Interviewer: A phenylalanine sits among histidines and small greasy side chains on one helix of our target, a hemerythrin domain-containing protein from Defluviicoccus. We have a 66-residue minibinder for that site.

The target sequence is MSNLTELGQLLHEEHFRILVAVCGLENRVGGAYECQPLDAANAEDRHQLEELVAALDEVIGHHAFEETVIFPLIRQCGKRELTNALAIEHLAIEPMAMRLRVVADAMLQSGTGAERWSEFRAAASALIAEVLQHLQKEELNIVQHLDEFLDPQMDHQLALDHLADRANSRQPAFAL

The starting binder is MSELEEIEERYERFEERFERDLEEFRKNLKHSRFPEQLEQLLEIFVEEFEKQKRAFEQFIERERRR

Folding the sequences together gives this model.
């Protein structure tokens, strides 16, 4: 039974984190919560909003890594239509993620009224639908097949580079 | 602690985290507007987790025979 490449494992883990976050977000913005906005003055809700902002930033970074590293590798092997479709999906998702991030930041700084909560729920719902289809395509068509495009040495080096990039972009302030 | 024991502990922590997230995911799935799509996605991750678990168990078995 073949294992994922090192790089495939990293993407797979990133996808699962995104999936868990998206599923939790869908539950939190469901109809049962229409009149129960996230409240940044409540410590648990504040942590949820902060985790969401971090997750949205991770989505953007994940897409950037795929576009600069993963998609070129696959494109060289002749799967242009697949990578073009995935890149178009990134162009749809990223503005939705940014809009949701802007609303979440506003909630963290200025609080949540009914209109802002309605805006949050609408932005979240749009993002969720796009991300679920996108993740499924990447898992089925890229993650399981990376060994077809990478020799073990290139796989190892790209995985190390990705981990280093993730550590640098997420370095805490106390590391200064 | 031996190197093998450290590897086993890291895997056990990974396994515990995955199982927690899986349980939470399944609770949220019940209320989703996309239940079939979420179930299909979940199957991908569950199947891969089971493959990795089998491979890990075989690796540990071989290492203990050395």
């Amino acid at each position: 039974m073949s294992n994922l490449t090192e790089l495939g494992q990293l993407l797979h883990e990133e996808h699962f984190r995104i999936l868990v976050a998206v599923c939790g977000l869908e539950n939190r913005v469901g109809g049962a919560y229409e009149c129960q906005p996230l409240d940044a003055a409540n410590a648990e809700d504040r942590h949820q909003l902060e985790e969401l902002v971090a997750a949205l930033d991770e989505v953007i970074g994940h897409h950037a890594f795929e576009e600069t590293v993963i998609f070129p590798l696959i494109r060289q092997c002749g799967k242009r239509e697949l990578t073009n479709a995935l890149a178009i999906e990134h162009l749809a998702i990223e503005p939705m993620a940014m809009r949701l991030r802007v609303v979440a930041d506003a909630m963290l700084q200025s609080g949540t009224g009914a209109e802002r909560w309605s805006e949050f729920r609408a932005a979240a719902s749009a993002l969720i639908a796009e991300v679920l289809q996108h993740l499924q395509k990447e898992e089925l068509n890229i993650v399981q097949h990376l060994d077809e495009f990478l020799d073990p040495q290139m796989d190892h080096q790209l995985a190390l580079d990705h981990l280093a990039d993730r550590a640098n972009s997420r370095q805490p302030a106390f590391a200064l | 602690m031996s190197e093998l024991e450290e590897i086993e502990e890291r895997y056990e922590r990974f396994e515990e985290r995955f199982e927690r997230d899986l349980e939470e995911f399944r609770k949220n799935l019940k209320h989703s507007r996309f239940p079939e799509q979420l179930e299909q996605l979940l199957e991908i991750f569950v199947e891969e987790f089971e493959k990795q678990k089998r491979a890990f168990e075989q690796f540990i078995e071989r290492e203990r025979r050395r």

What kind of evidence do we have?

Designer: Every structure and outcome here is computed, and no affinity is measured. The binder lays two helices and their connecting loop across the target's Phe16 and its surroundings. Each mutant carries one swap in the binder and is compared with the incumbent, the best design so far.

Interviewer: Is Leu41Tyr worth synthesizing if I want tighter binding?

Designer: No, it is predicted to bind far worse. Leu41, on the binder's second helix, nestles against the target's Leu19, Leu132, Leu135 and Gln136. With tyrosine, the model finds no reliable way to dock the binder. A large ring with a polar tip probably doesn't fit among those leucines.

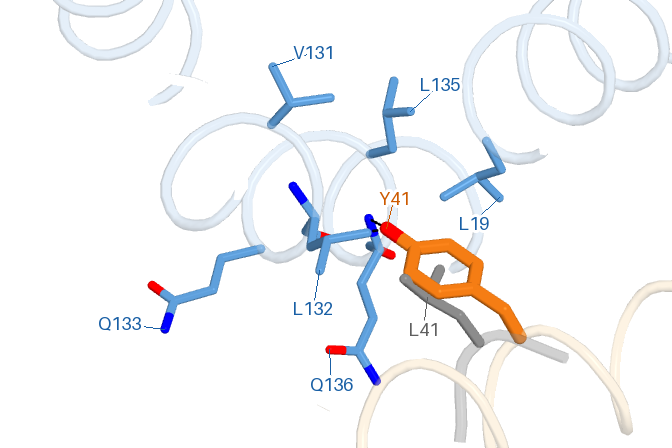
Leu41Tyr near the target's Leu19, Leu132, Leu135 and Gln136, with the old side chain gray, the new one orange and target residues blue. Throughout, dashed lines are the polar contacts of just the one model drawn; the text counts only contacts that most of the models share.

Interviewer: If I introduce Phe45Leu, does binding go down?

Designer: Yes, predicted binding drops sharply. Phe45, a turn further along that helix, rests against the target's His12, His15, Phe16, Leu19 and Glu139. The mutant has no trustworthy placement. Leucine is still hydrophobic, so I infer that the ring's size or flat shape matters.

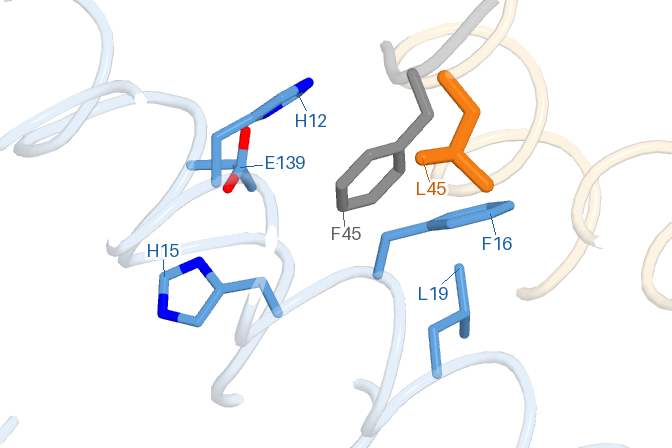
Phe45Leu, laid onto the earlier design's pose, with the target's His12, His15, Phe16, Leu19 and Glu139.

Interviewer: Arg33Thr: good idea or bad idea?

Designer: Neither, really. Predicted binding holds steady. Arg33, in the binder's loop, forms a salt bridge with the target's Glu26 and a hydrogen bond to its Ser125. Threonine gives those up, but keeps a backbone hydrogen bond to Glu26 and adds one from its side chain. That may be compensation enough. Without a gain, Arg33 stays.

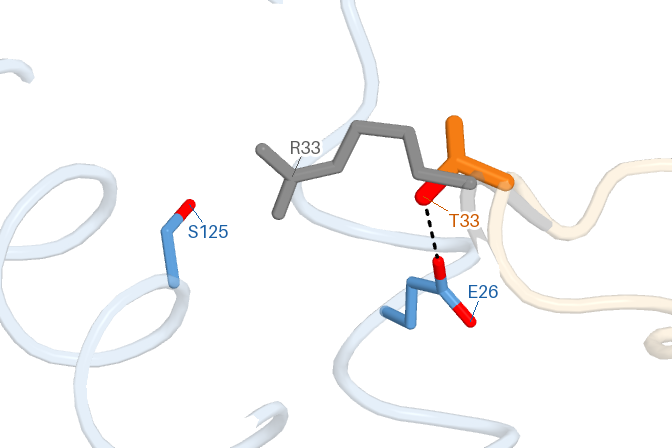
Arg33Thr with the target's Glu26 and Ser125.

Interviewer: Quick sanity check on Phe45Ile: gain, loss or wash?

Designer: A large predicted loss. As with leucine, the docking becomes too uncertain to read contacts from. Neither branched side chain replaces the ring, which suggests that the patch around the target's His12 and Phe16 wants a broad aromatic face.

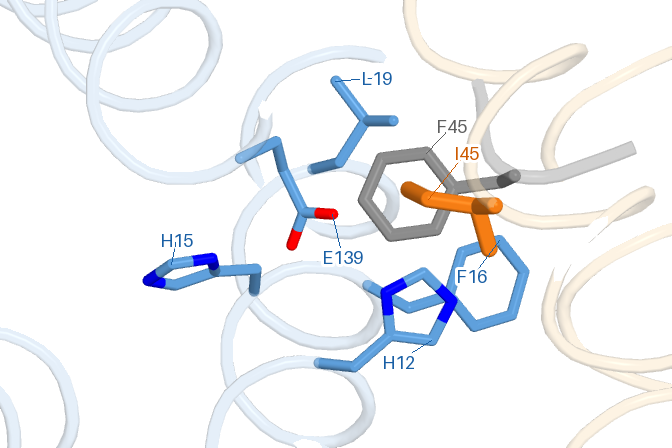
Phe45Ile with the target's His12, His15, Phe16, Leu19 and Glu139.

Interviewer: Rate Glu48Tyr: helps, hurts or neutral?

Designer: Neutral, by the prediction. Glu48, on the second helix, lies against the target's Leu4 and His12. Tyrosine keeps both, reaches Gln9 and Glu13, and hydrogen-bonds to Glu13. Meanwhile the binder's Leu41 loses the target's Leu132 and Leu135, and the binder's Ile44 loses the target's Glu139. The gains and losses may cancel, and the starting design remains the incumbent.

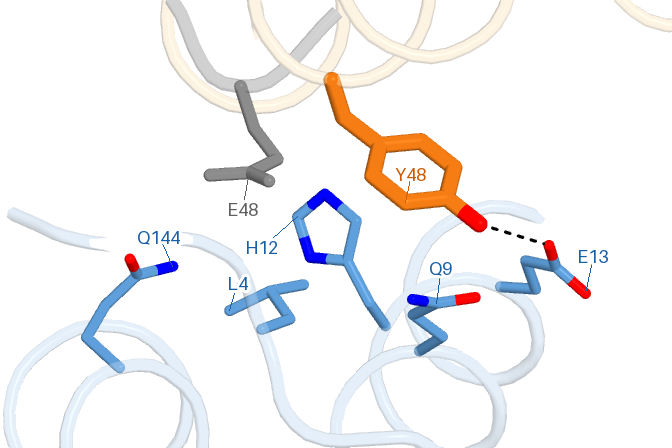
Glu48Tyr with the target's Leu4, Gln9, His12, Glu13 and Gln144.

Interviewer: Would Phe34Arg be worth making?

Designer: Yes, likely worth it: predicted binding improves greatly. Phe34, in the loop, covers the target's Glu26, Ile128, Ala129 and Leu132. Arginine lets go of Ile128 and Ala129, but still leans on Glu26 and Leu132 and forms a salt bridge with Glu26. It plausibly suits this mixed surface because it has a hydrocarbon stem and a positive tip.

Other contacts shift too. The binder's Phe14 reaches the target's Glu13, and its Glu24 and Phe25 reach the target's Val20, while its Arg33, Gln40 and Leu41 each give up an interaction. This mutant becomes the incumbent.

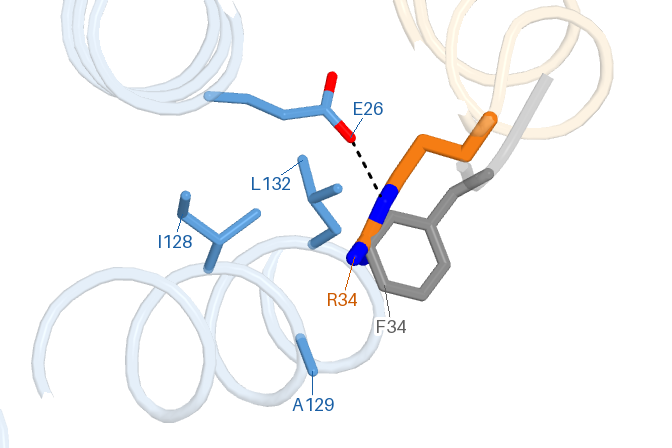
Phe34Arg with the target's Glu26, Ile128, Ala129 and Leu132.

Interviewer: Does binding go down with Leu22Ala?

Designer: Yes, it is predicted to drop. Leu22, on the first helix, only grazes the target's Phe16, and so does alanine, so the contacts don't explain this. Leucine may help hold the binder's own helices together.

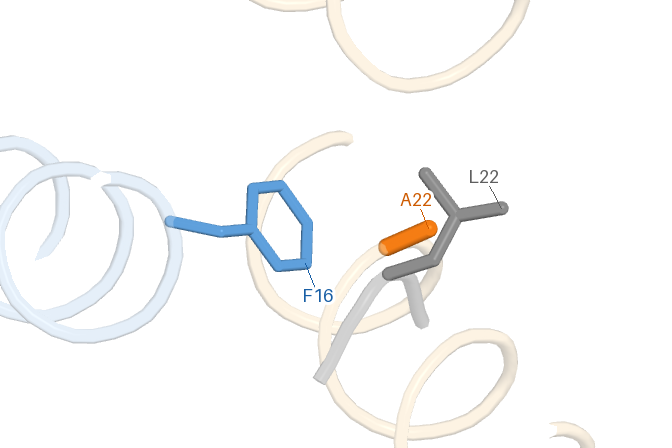
Leu22Ala with the target's Phe16.

Interviewer: And Ile44Thr, good idea or bad?

Designer: Bad idea; predicted binding falls a long way. Ile44, on the second helix, presses against the target's Glu139 and Leu140. Threonine merely brushes the target's His12 and Glu139, and Leu140 is lost. Both side chains branch near the backbone, but threonine is smaller and polar, so it probably covers that leucine poorly.

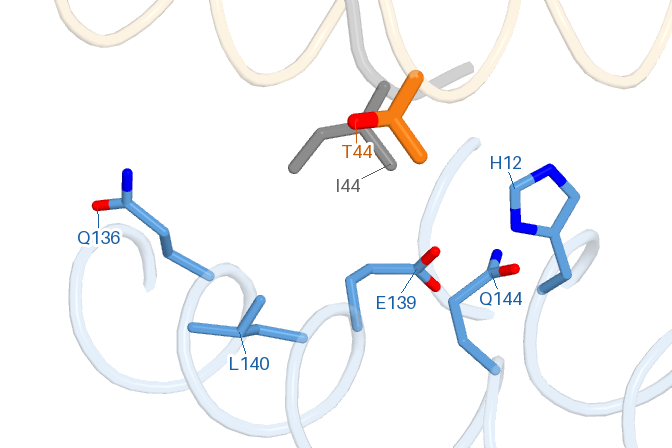
Ile44Thr with the target's His12, Gln136, Glu139, Leu140 and Gln144.

Interviewer: Is Phe14Tyr a gain, a loss or a wash?

Designer: A predicted gain. Either ring, on the first helix, lies against the target's Glu13, and the only change elsewhere is that the binder's Asn28 leaves the target's Gly24. The contacts offer no clear cause, though a hydroxyl may suit these polar surroundings. Tyr14 joins Arg34 in the incumbent.

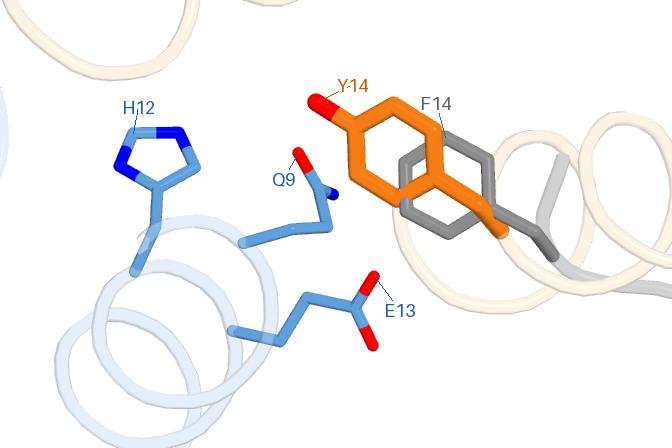
Phe14Tyr with the target's Gln9, His12 and Glu13.

Interviewer: How would you rate Leu41Val?

Designer: Neutral in the model. In the incumbent, Leu41 meets the target's Leu19, Leu132 and Gln136, and valine retains only Leu19. The binder's Arg34 also slips off Leu132. In exchange, its Leu42 reaches the target's Leu19, its Asn28 returns to the target's Gly24, and its Arg33 regains a backbone hydrogen bond to the target's Glu26. Position 41 seems to tolerate shrinking much better than growing into tyrosine. Leucine stays.

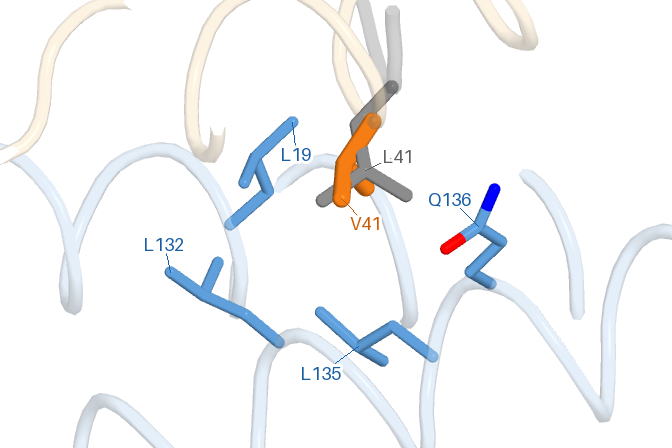
Leu41Val with the target's Leu19, Leu132, Leu135 and Gln136.

Interviewer: Should I synthesize Arg34Glu?

Designer: No, it is expected to bind worse. The salt bridge to the target's Glu26 and the contact with its Leu132 both go, and the new glutamate scarcely reaches Glu26. The binder's Asn28 also loses a hydrogen bond to the target's Asn27. Like charges probably repel here, which fits arginine outdoing both phenylalanine and glutamate.

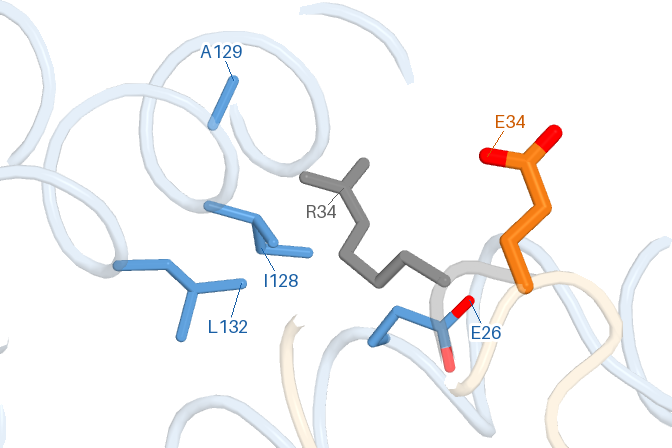
Arg34Glu with the target's Glu26, Ile128, Ala129 and Leu132.

Interviewer: If I introduce Leu22Ala now that Tyr14 is in place, does binding go down?

Designer: Yes, the prediction again shows a drop. Either side chain still just skims the target's Phe16, but the first helix rearranges its contacts. The binder's Tyr14, Glu24 and Asn28 lose the target's Glu13, Val20 and Cys23, respectively. Its Phe25 and Asn28 pick up the target's Gly24, and its His31 meets the target's Tyr33. That fits the idea that Leu22 steadies the helix, without proving it.

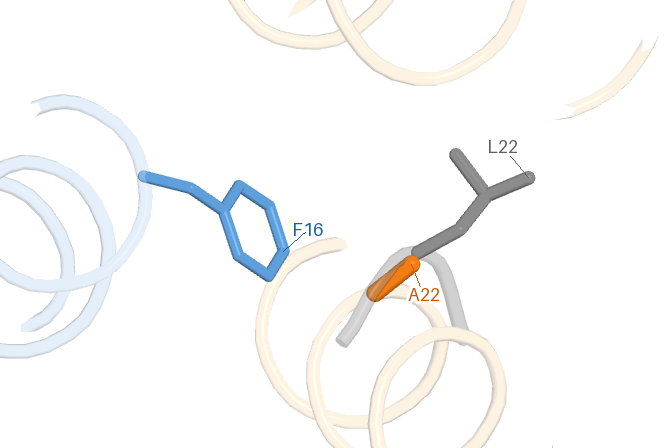
Leu22Ala with the target's Phe16.

Interviewer: Good idea or bad idea: Phe18Met?

Designer: Bad idea, with a steep fall in predicted binding. Phe18, on the first helix, sits against the target's Phe16, and methionine does too. However, the binder's Leu42 loses that same Phe16, and its Phe25 loses the target's Val20. New hydrogen bonds, from the binder's Tyr14 and Gln40 to the target's Gln9 and Gln136, don't rescue it. A rigid ring probably pairs with Phe16 and supports its neighbors better than a flexible chain does.

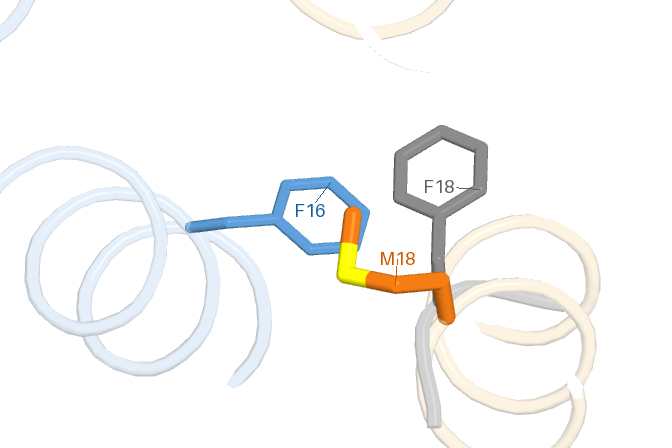
Phe18Met with the target's Phe16.

Interviewer: Sanity check on Asn28His: gain, loss or wash?

Designer: Gain, says the prediction. Asn28, late in the first helix, touches the target's Cys23 and Asn27, hydrogen-bonding to Asn27 through both side chain and backbone. Histidine keeps the backbone bond and spreads over the target's Val20, Cys23 and Gly24. Glycine has no side chain, so it plausibly leaves room for a flat ring.

Farther off, the binder's Glu3 and Ile7 reach the target's His156 and Glu6. The binder's Ser32 loses a hydrogen bond to the target's Glu26, and its Gln37 and Leu38 leave the target's Leu132, so the benefit may not be purely local. His28 goes into the incumbent.

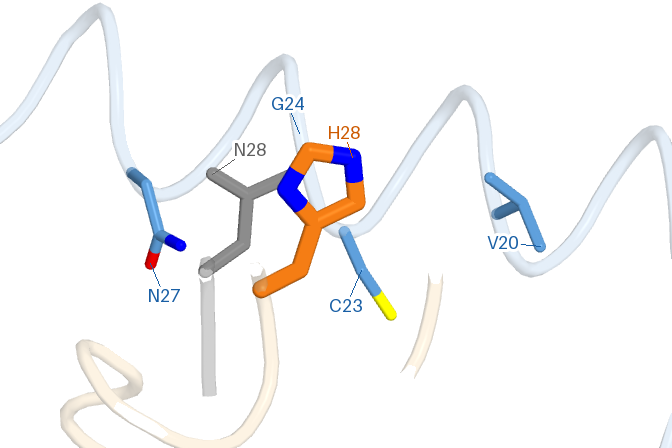
Asn28His with the target's Val20, Cys23, Gly24 and Asn27.

Interviewer: Does Gln52Thr help, hurt or do nothing?

Designer: It is predicted to be neutral. Gln52, on the second helix, hydrogen-bonds to the target's Thr5 and rests against its Gln9. The shorter threonine keeps only Gln9. That hydrogen bond seems to count for little, perhaps because water can replace it. The incumbent stands.

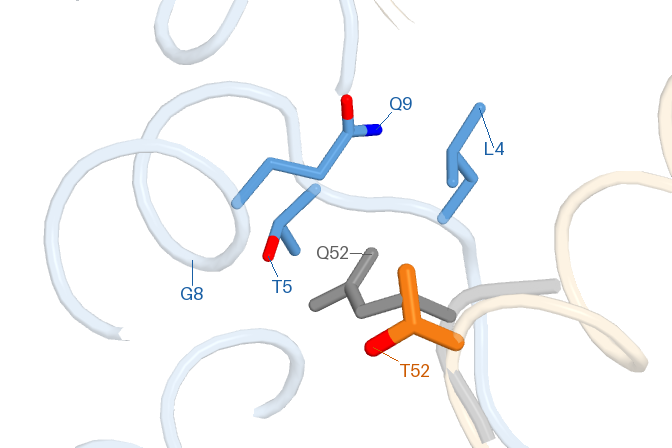
Gln52Thr with the target's Leu4, Thr5, Gly8 and Gln9.

Interviewer: Which design comes out best overall?

Designer: The one carrying Phe34Arg, Phe14Tyr and Asn28His. It is predicted to bind far better than the starting design, and its interface is modelled with confidence.

Its sequence is MSELEEIEERYERYEERFERDLEEFRKHLKHSRRPEQLEQLLEIFVEEFEKQKRAFEQFIERERRR

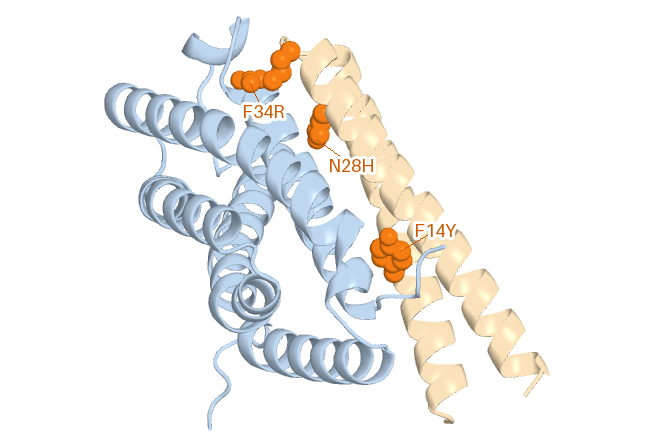
The final complex, with the target pale blue, the binder pale orange and the side chains that differ from the start as orange spheres.

Interviewer: So what does this target want from a binder?

Designer: The predictions favor a hydrophobic center around the target's Phe16 and Leu19, with aromatic rings at binder positions 18 and 45. They favor isoleucine at 44 against the target's Leu140, a modest aliphatic side chain at 41, and leucine at 22 despite its light contact.

Around that center, they favor arginine at 34 facing the target's Glu26, tyrosine at 14 beside its Glu13, and histidine at 28 over its Val20, Cys23 and Gly24. Binder positions 33, 48 and 52 each tolerate the one swap tried, without a gain.

They weigh against methionine at 18, alanine at 22, a negative charge at 34, a bulky ring at 41, a small polar side chain at 44, and leucine or isoleucine at 45.